Nanobody variants against a replication initiation factor domain

A tryptophan on a strand, close to a glycine-rich loop, is the most distinctive residue of this site. The protein is a replication initiation factor domain-containing protein from Gammaproteobacteria, and the binder is a nanobody. The rest of the site is mixed: strands with greasy patches, several arginines and acidic residues, and a helix offering a lysine, a glutamate and a glutamine. Each effect below is a structure prediction model's judgement of the interface, so structures and outcomes alike are computed, not measured.

Target sequence: MDYHVTRADACVDWVEEGLFDSLSAHLIAYAKDNGISINQQGDWARGQARTLYLGSPQSPVRICLYEKGYEQGGGAPLDWTRLEVRVKPK

Starting nanobody sequence: QVQLQESGGGLVQAGGSLRLSCTTSGLTDGIIAISWFRQAPGEEREFVGAIIWSNGATDYADSVKGRFTISRDNAKNTFYLQMNSLKTEDTAVYYCAAEVPDEDYIGKHYYYWGQGTQVTVSS

Numbering runs sequentially along each chain, not by an antibody scheme. The tryptophan is the target's Trp80. In the starting model the binder's framework residue Phe47 lies against it, and against Gln72, Gly74 and Ala76. Most other contacts come from CDR3: Ile106 sits among Tyr53, Arg62, Ile63, Cys64, Glu84 and Arg86 of the target, while Glu99 forms salt bridges with Lys68 and Arg82. The starting nanobody is the first working design.

The first variant carries valine in place of Ile32, in CDR1. This replacement is likely, relative to the working design, neutral for binding the target, and the working design stays as it was. Ile32 rests against the target's Cys11; the valine loses that contact and only grazes Arg82. Valine is slightly smaller, and the contact it gives up was probably a minor one.

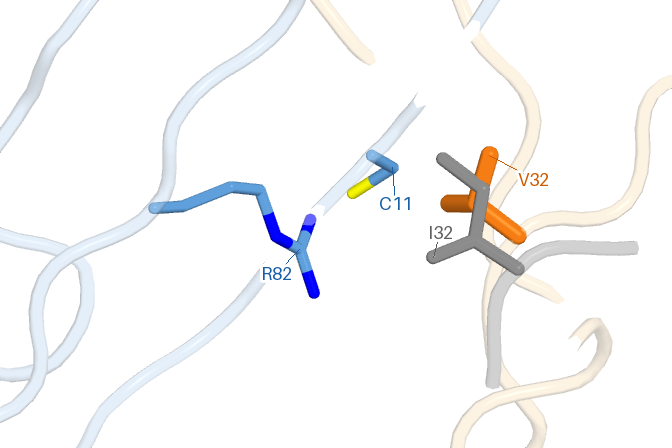
Valine in place of Ile32, near the target's Cys11 and Arg82, with the old side chain gray, the new one orange and the target's residues blue. In every panel, a dashed line is a polar contact in that particular model; some don't hold up in repeat predictions, and the text doesn't count them.

The next variant has valine in place of Ile106, the CDR3 residue surrounded by six target residues. When the replacement is introduced into the working design, predicted binding to the target is weakened, so Ile106 is kept. The model settles on no reliable arrangement for this variant, so its contacts can't be compared in detail. A plausible reason is that valine, one carbon shorter, fills this largely enclosing site less well.

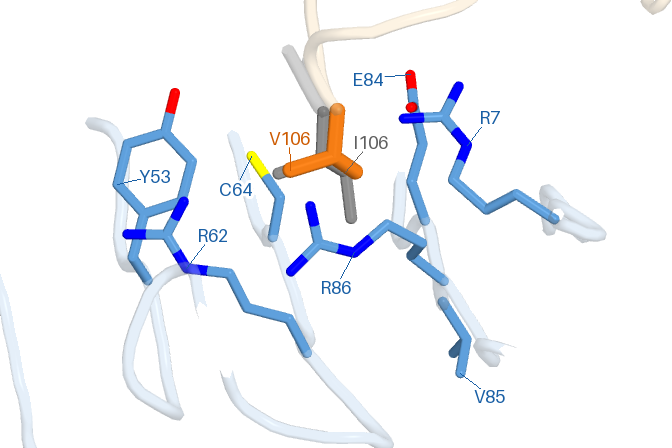
Valine in place of Ile106, with Tyr53, Arg62, Cys64, Glu84 and Arg86 among the target residues drawn.

Next comes tryptophan in place of Asp59, in CDR2. In comparison to the working design, the binder carrying it shows a predicted gain in affinity for the target, and it becomes the new working design. Asp59 touches Val15 and Pro77; the tryptophan covers Asp13, Trp14 and Val15. A broad aromatic side chain probably suits this partly greasy strand better than a small charged one. The gain comes even though the backbone of the binder's Glu103 loses a hydrogen bond to Arg86.

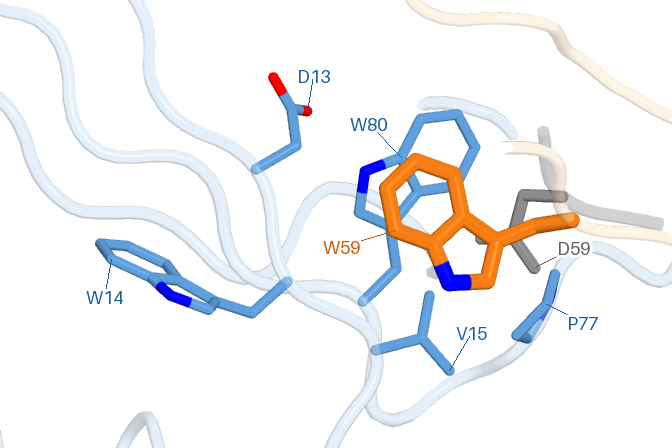
Tryptophan in place of Asp59, beside the target's Asp13, Trp14, Val15, Pro77 and Trp80.

Another variant puts phenylalanine in place of Tyr111, near the end of CDR3. The replacement is likely neutral for binding the target, relative to the working design, which is unchanged. Tyr111 hydrogen-bonds to Lys68 and Glu71 on the target's helix. Phenylalanine lacks the hydroxyl, so those bonds go, leaving light contact with Lys68 and Gln72. The bonds seem to add little to the predicted affinity.

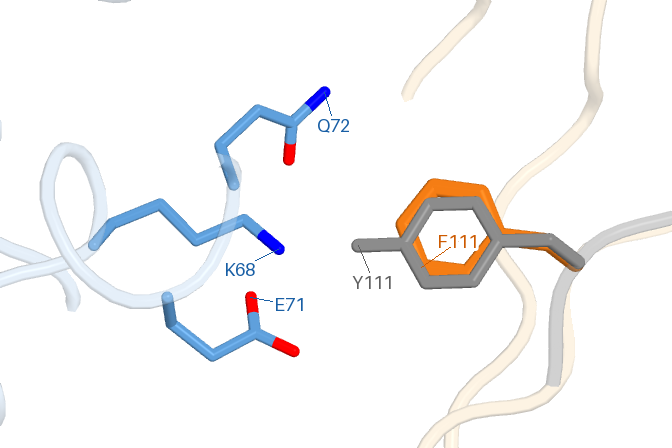
Phenylalanine in place of Tyr111, near the target's Lys68, Glu71 and Gln72.

Position 59 is then revisited, with serine in place of Trp59. When this replacement is made in the working design, predicted binding is left essentially unchanged, and Trp59 stays. The tryptophan's contacts with Asp13, Trp14 and Val15 disappear. The serine instead sits against Trp80, as does the binder's Ala50, while Phe47 gives up Pro77. The new contacts with Trp80 may compensate in part, but they don't clearly explain why so large a loss of surface costs so little.

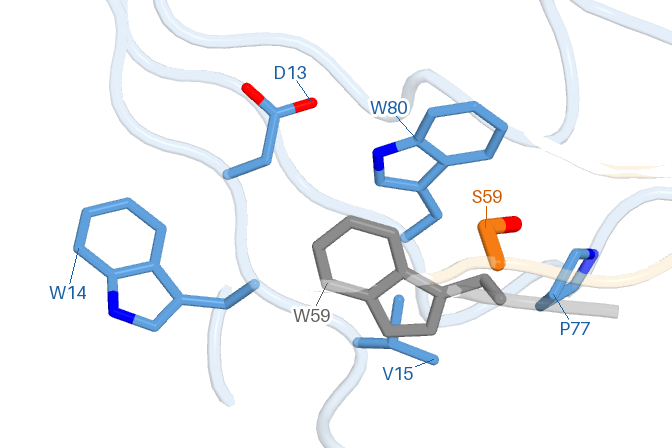
Serine in place of Trp59, beside the target's Asp13, Trp14, Val15, Pro77 and Trp80.

The following variant has threonine in place of Asp104, in CDR3. In comparison to the working design, the binder carrying it shows no predicted change in affinity for the target, and Asp104 is retained. The backbone at Asp104 hydrogen-bonds to Arg7 and Arg86; with threonine, only the bond to Arg86 remains. Because these bonds come from the backbone, the identity of the side chain may matter little.

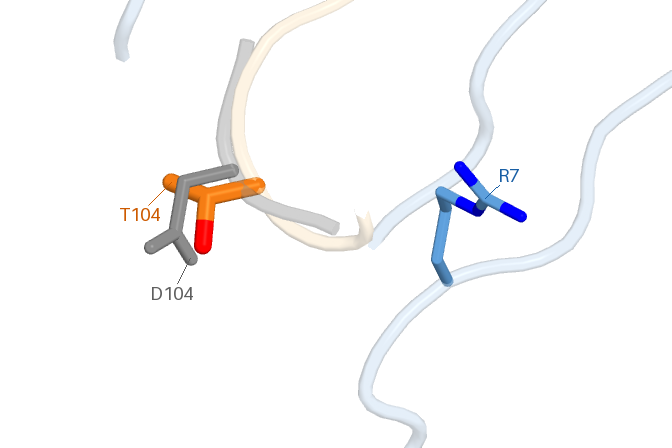
Threonine in place of Asp104, near the target's Arg7.

Next door, lysine takes the place of Tyr105. This replacement is likely neutral for binding the target, relative to the working design, which carries on as before. Tyr105 makes only slight contact with Arg7 and Arg86, and the lysine makes no lasting contact at all. A positive side chain has little to gain beside two arginines, but there was also little contact to lose.

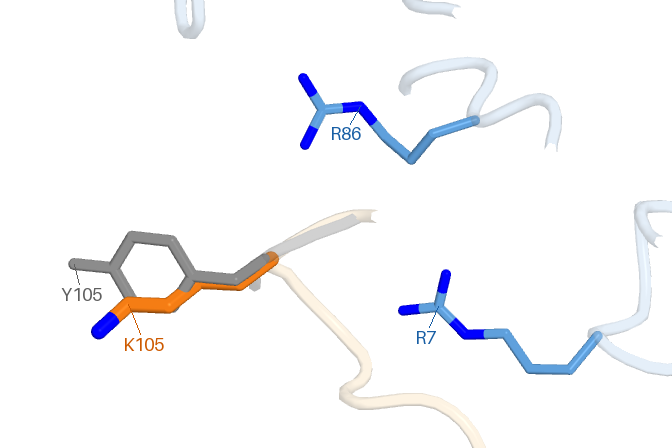
Lysine in place of Tyr105, near the target's Arg7 and Arg86.

A double variant combines leucine in place of Ile32 with tyrosine in place of His109, in CDR3. When both are introduced into the working design, predicted binding to the target is essentially unchanged, and neither is adopted. Leu32 keeps Cys11 and adds Arg82. Tyr109 leaves Arg82 and Glu84 for Lys68, with which it hydrogen-bonds, and Glu71. Its neighbour Tyr111 loses its own bond to Lys68 but gains contact with Gln72. Gains and losses appear to balance, though the pair can't be separated.

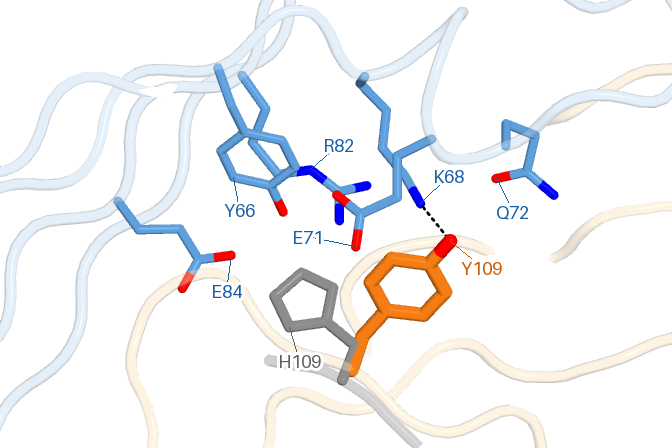
Tyrosine in place of His109, with Tyr66, Lys68, Glu71, Gln72, Arg82 and Glu84 of the target.

Aspartate in place of Ser35, in CDR1, is the next replacement. In comparison to the working design, the binder carrying it shows a predicted gain in affinity for the target, and it becomes the working design. Ser35 makes only passing contact with Gln72, whereas Asp35 hydrogen-bonds to it. The longer, charged side chain probably engages this polar residue better. The Glu103 backbone also regains its hydrogen bond to Arg86.

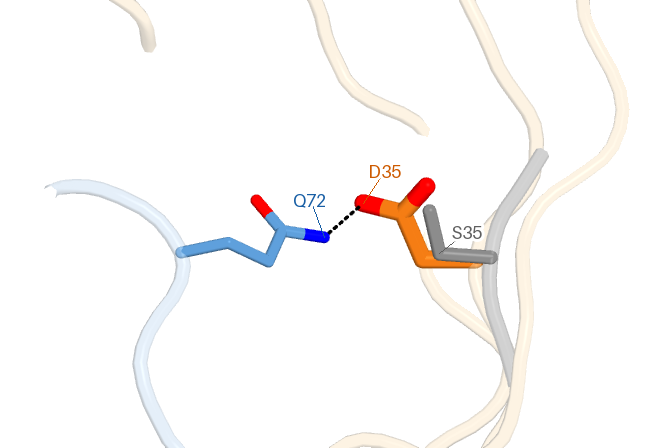
Aspartate in place of Ser35, near the target's Gln72.

Threonine in place of Asp104 is tried again in this new background. It is likely, relative to the working design, neutral for binding the target, and Asp104 stays. Here Asp104 only skims Arg7 and Arg86, and the threonine keeps just the touch on Arg86. With so little contact on either side, a small effect is unsurprising.

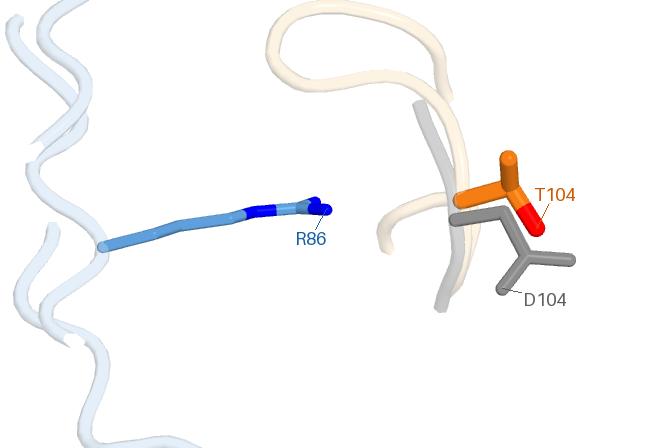
Threonine in place of Asp104 in the newer background, near the target's Arg86.

Tryptophan in place of Tyr105 follows. When it is introduced into the working design, predicted binding to the target is weakened, and Tyr105 remains. Both side chains make the same slight contact with Arg86, so the differences lie elsewhere. Phe47 loses Gly74, the Glu103 backbone loses Arg86 and His109 loses a hydrogen bond to Tyr66, while Ile106 gains Val85. The bulkier ring may disturb its neighbours without earning a contact of its own.

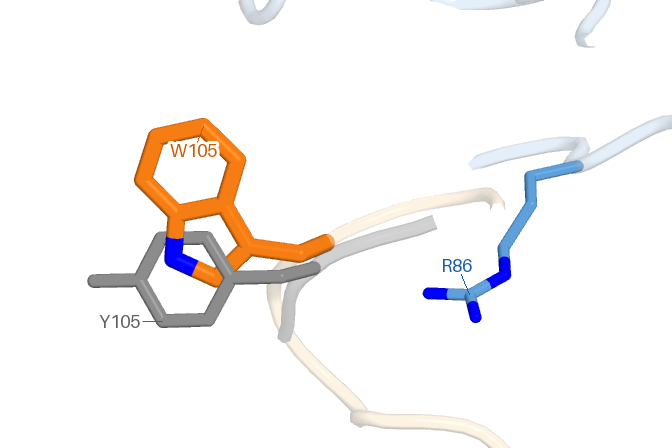
Tryptophan in place of Tyr105, near the target's Arg86.

At position 35, asparagine now stands in for Asp35. In comparison to the working design, the binder carrying it shows a predicted loss of affinity for the target, so the aspartate is kept. Asparagine is nearly the same size and still hydrogen-bonds to Gln72. What it lacks is the negative charge, which may therefore matter, although the contacts don't show how. Elsewhere, Phe47 loses Gly74 and Ile106 gains Val85.

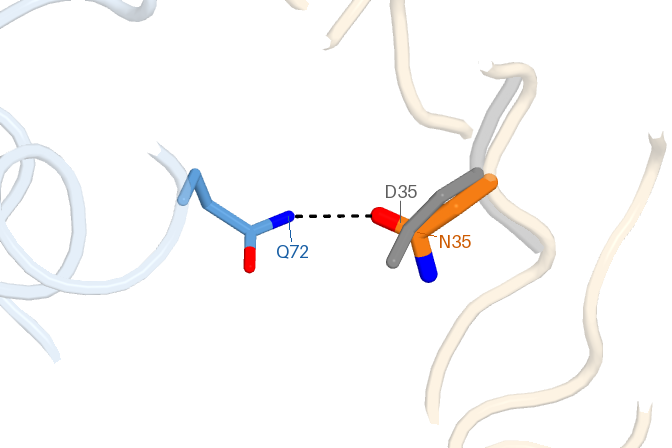
Asparagine in place of Asp35, near the target's Gln72.

Serine in place of Gly107, in CDR3, comes next. The replacement is likely strongly detrimental to binding the target, relative to the working design, which keeps its glycine. The backbone at position 107 swaps its hydrogen bond with Glu84 for one with Arg86. Around it, the Asp102 backbone moves from Arg86 to Arg7, Glu103 loses Arg86 and Ile106 loses Tyr53, while Tyr105 gains Arg7. Glycine has no side chain, and adding even a small one probably upsets how this loop sits.

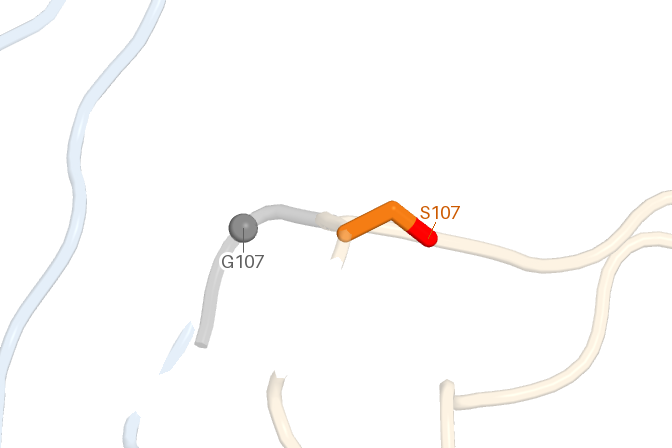
Serine in place of Gly107, with the old binder laid onto the new pose and no target residue close enough to be drawn.

Aspartate in place of Trp59 restores the original residue in the newer background. When it is introduced into the working design, predicted binding to the target is greatly weakened, and Trp59 stays. The tryptophan lies against Asp13, Trp14, Val15 and Trp80; the aspartate keeps Val15 and Trp80 but sits close to Asp13, another negative charge. That repulsion, with the lost aromatic surface, is a likely cause. A new hydrogen bond from Ser54 to the backbone of Cys11 doesn't make up for it.

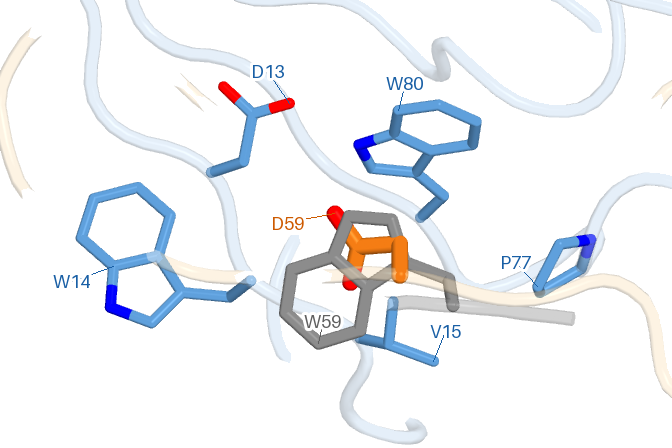
Aspartate in place of Trp59, beside the target's Asp13, Trp14, Val15, Pro77 and Trp80.

Another double variant has serine in place of Asp35 and arginine in place of Tyr105. In comparison to the working design, the binder carrying both shows a predicted loss of affinity for the target, and neither is taken up. Ser35 loses the hydrogen bond to Gln72, and Arg105 makes no lasting contact. The opposite change at position 35 was favorable by itself, so losing the aspartate probably accounts for at least part of this; the arginine's share is unknown.

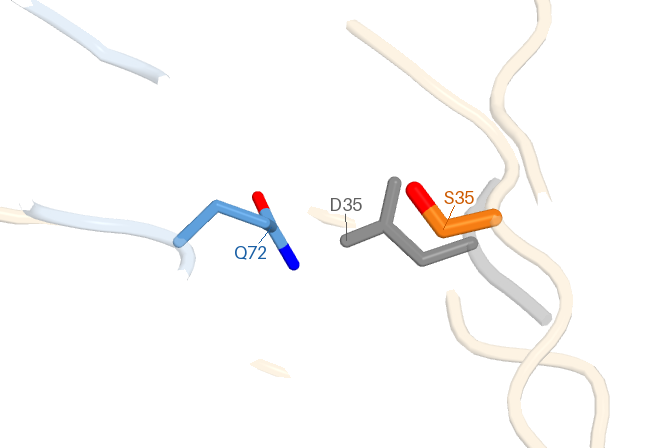
Serine in place of Asp35, near the target's Gln72.

A further pair in CDR3 sets aspartate in place of Glu103 and serine in place of His109. Together they are likely, relative to the working design, beneficial for binding the target, and both are carried forward. Asp103 keeps the backbone hydrogen bonds to Arg7 and Arg86 and adds a salt bridge with Arg7, a natural match of opposite charges. Ser109 gives up Tyr66 and Glu84 but hydrogen-bonds to Lys68 and Arg82. Ile32 also reaches Arg82, and Pro101 reaches Asp9. Which replacement matters more can't be told.

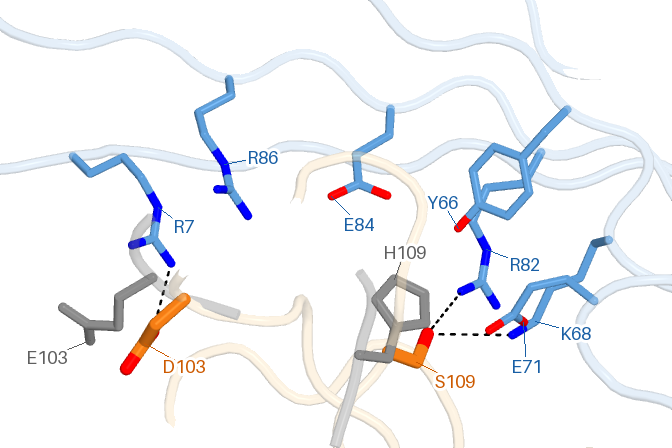
Aspartate in place of Glu103 and serine in place of His109, with Arg7, Tyr66, Lys68, Arg82, Glu84 and Arg86 among the target residues drawn.

This is the best design overall, predicted to bind far better than the starting nanobody. It differs by Asp35, Trp59, Asp103 and Ser109.

Final nanobody sequence: QVQLQESGGGLVQAGGSLRLSCTTSGLTDGIIAIDWFRQAPGEEREFVGAIIWSNGATWYADSVKGRFTISRDNAKNTFYLQMNSLKTEDTAVYYCAAEVPDDDYIGKSYYYWGQGTQVTVSS

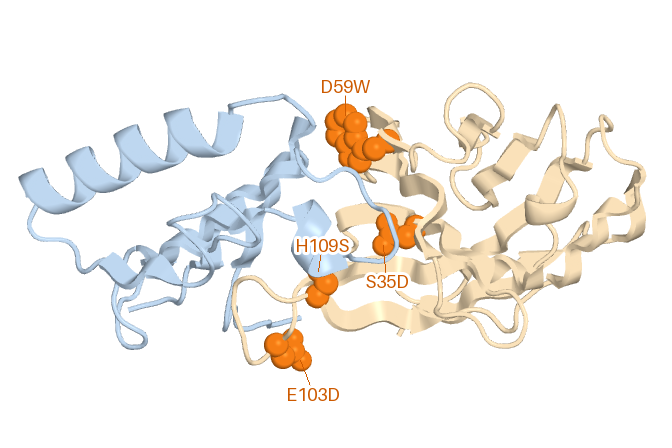
The whole final complex, with the target pale blue, the binder pale orange and the side chains that differ from the start shown as orange spheres.

What the predictions favor is a binder that matches each patch of this target with its own chemistry. At position 59, a broad aromatic beside Asp13, Trp14, Val15 and Trp80 is preferred to aspartate, though serine once did about as well. At position 35, aspartate facing Gln72 does better than serine or asparagine. Ile106 needs its full size, and Gly107 is best left without a side chain. Near Arg7, an acidic residue at 103 looks suitable, and a small polar one at 109 can serve Lys68 and Arg82, but those two were tested only together. Phe47 against Trp80 and Glu99 between Lys68 and Arg82 look like useful anchors, though neither was varied. Positions 32, 104 and 111 tolerate the modest changes tried. Position 105 offers little to gain, and tryptophan there is best avoided, as is negative charge next to Asp13.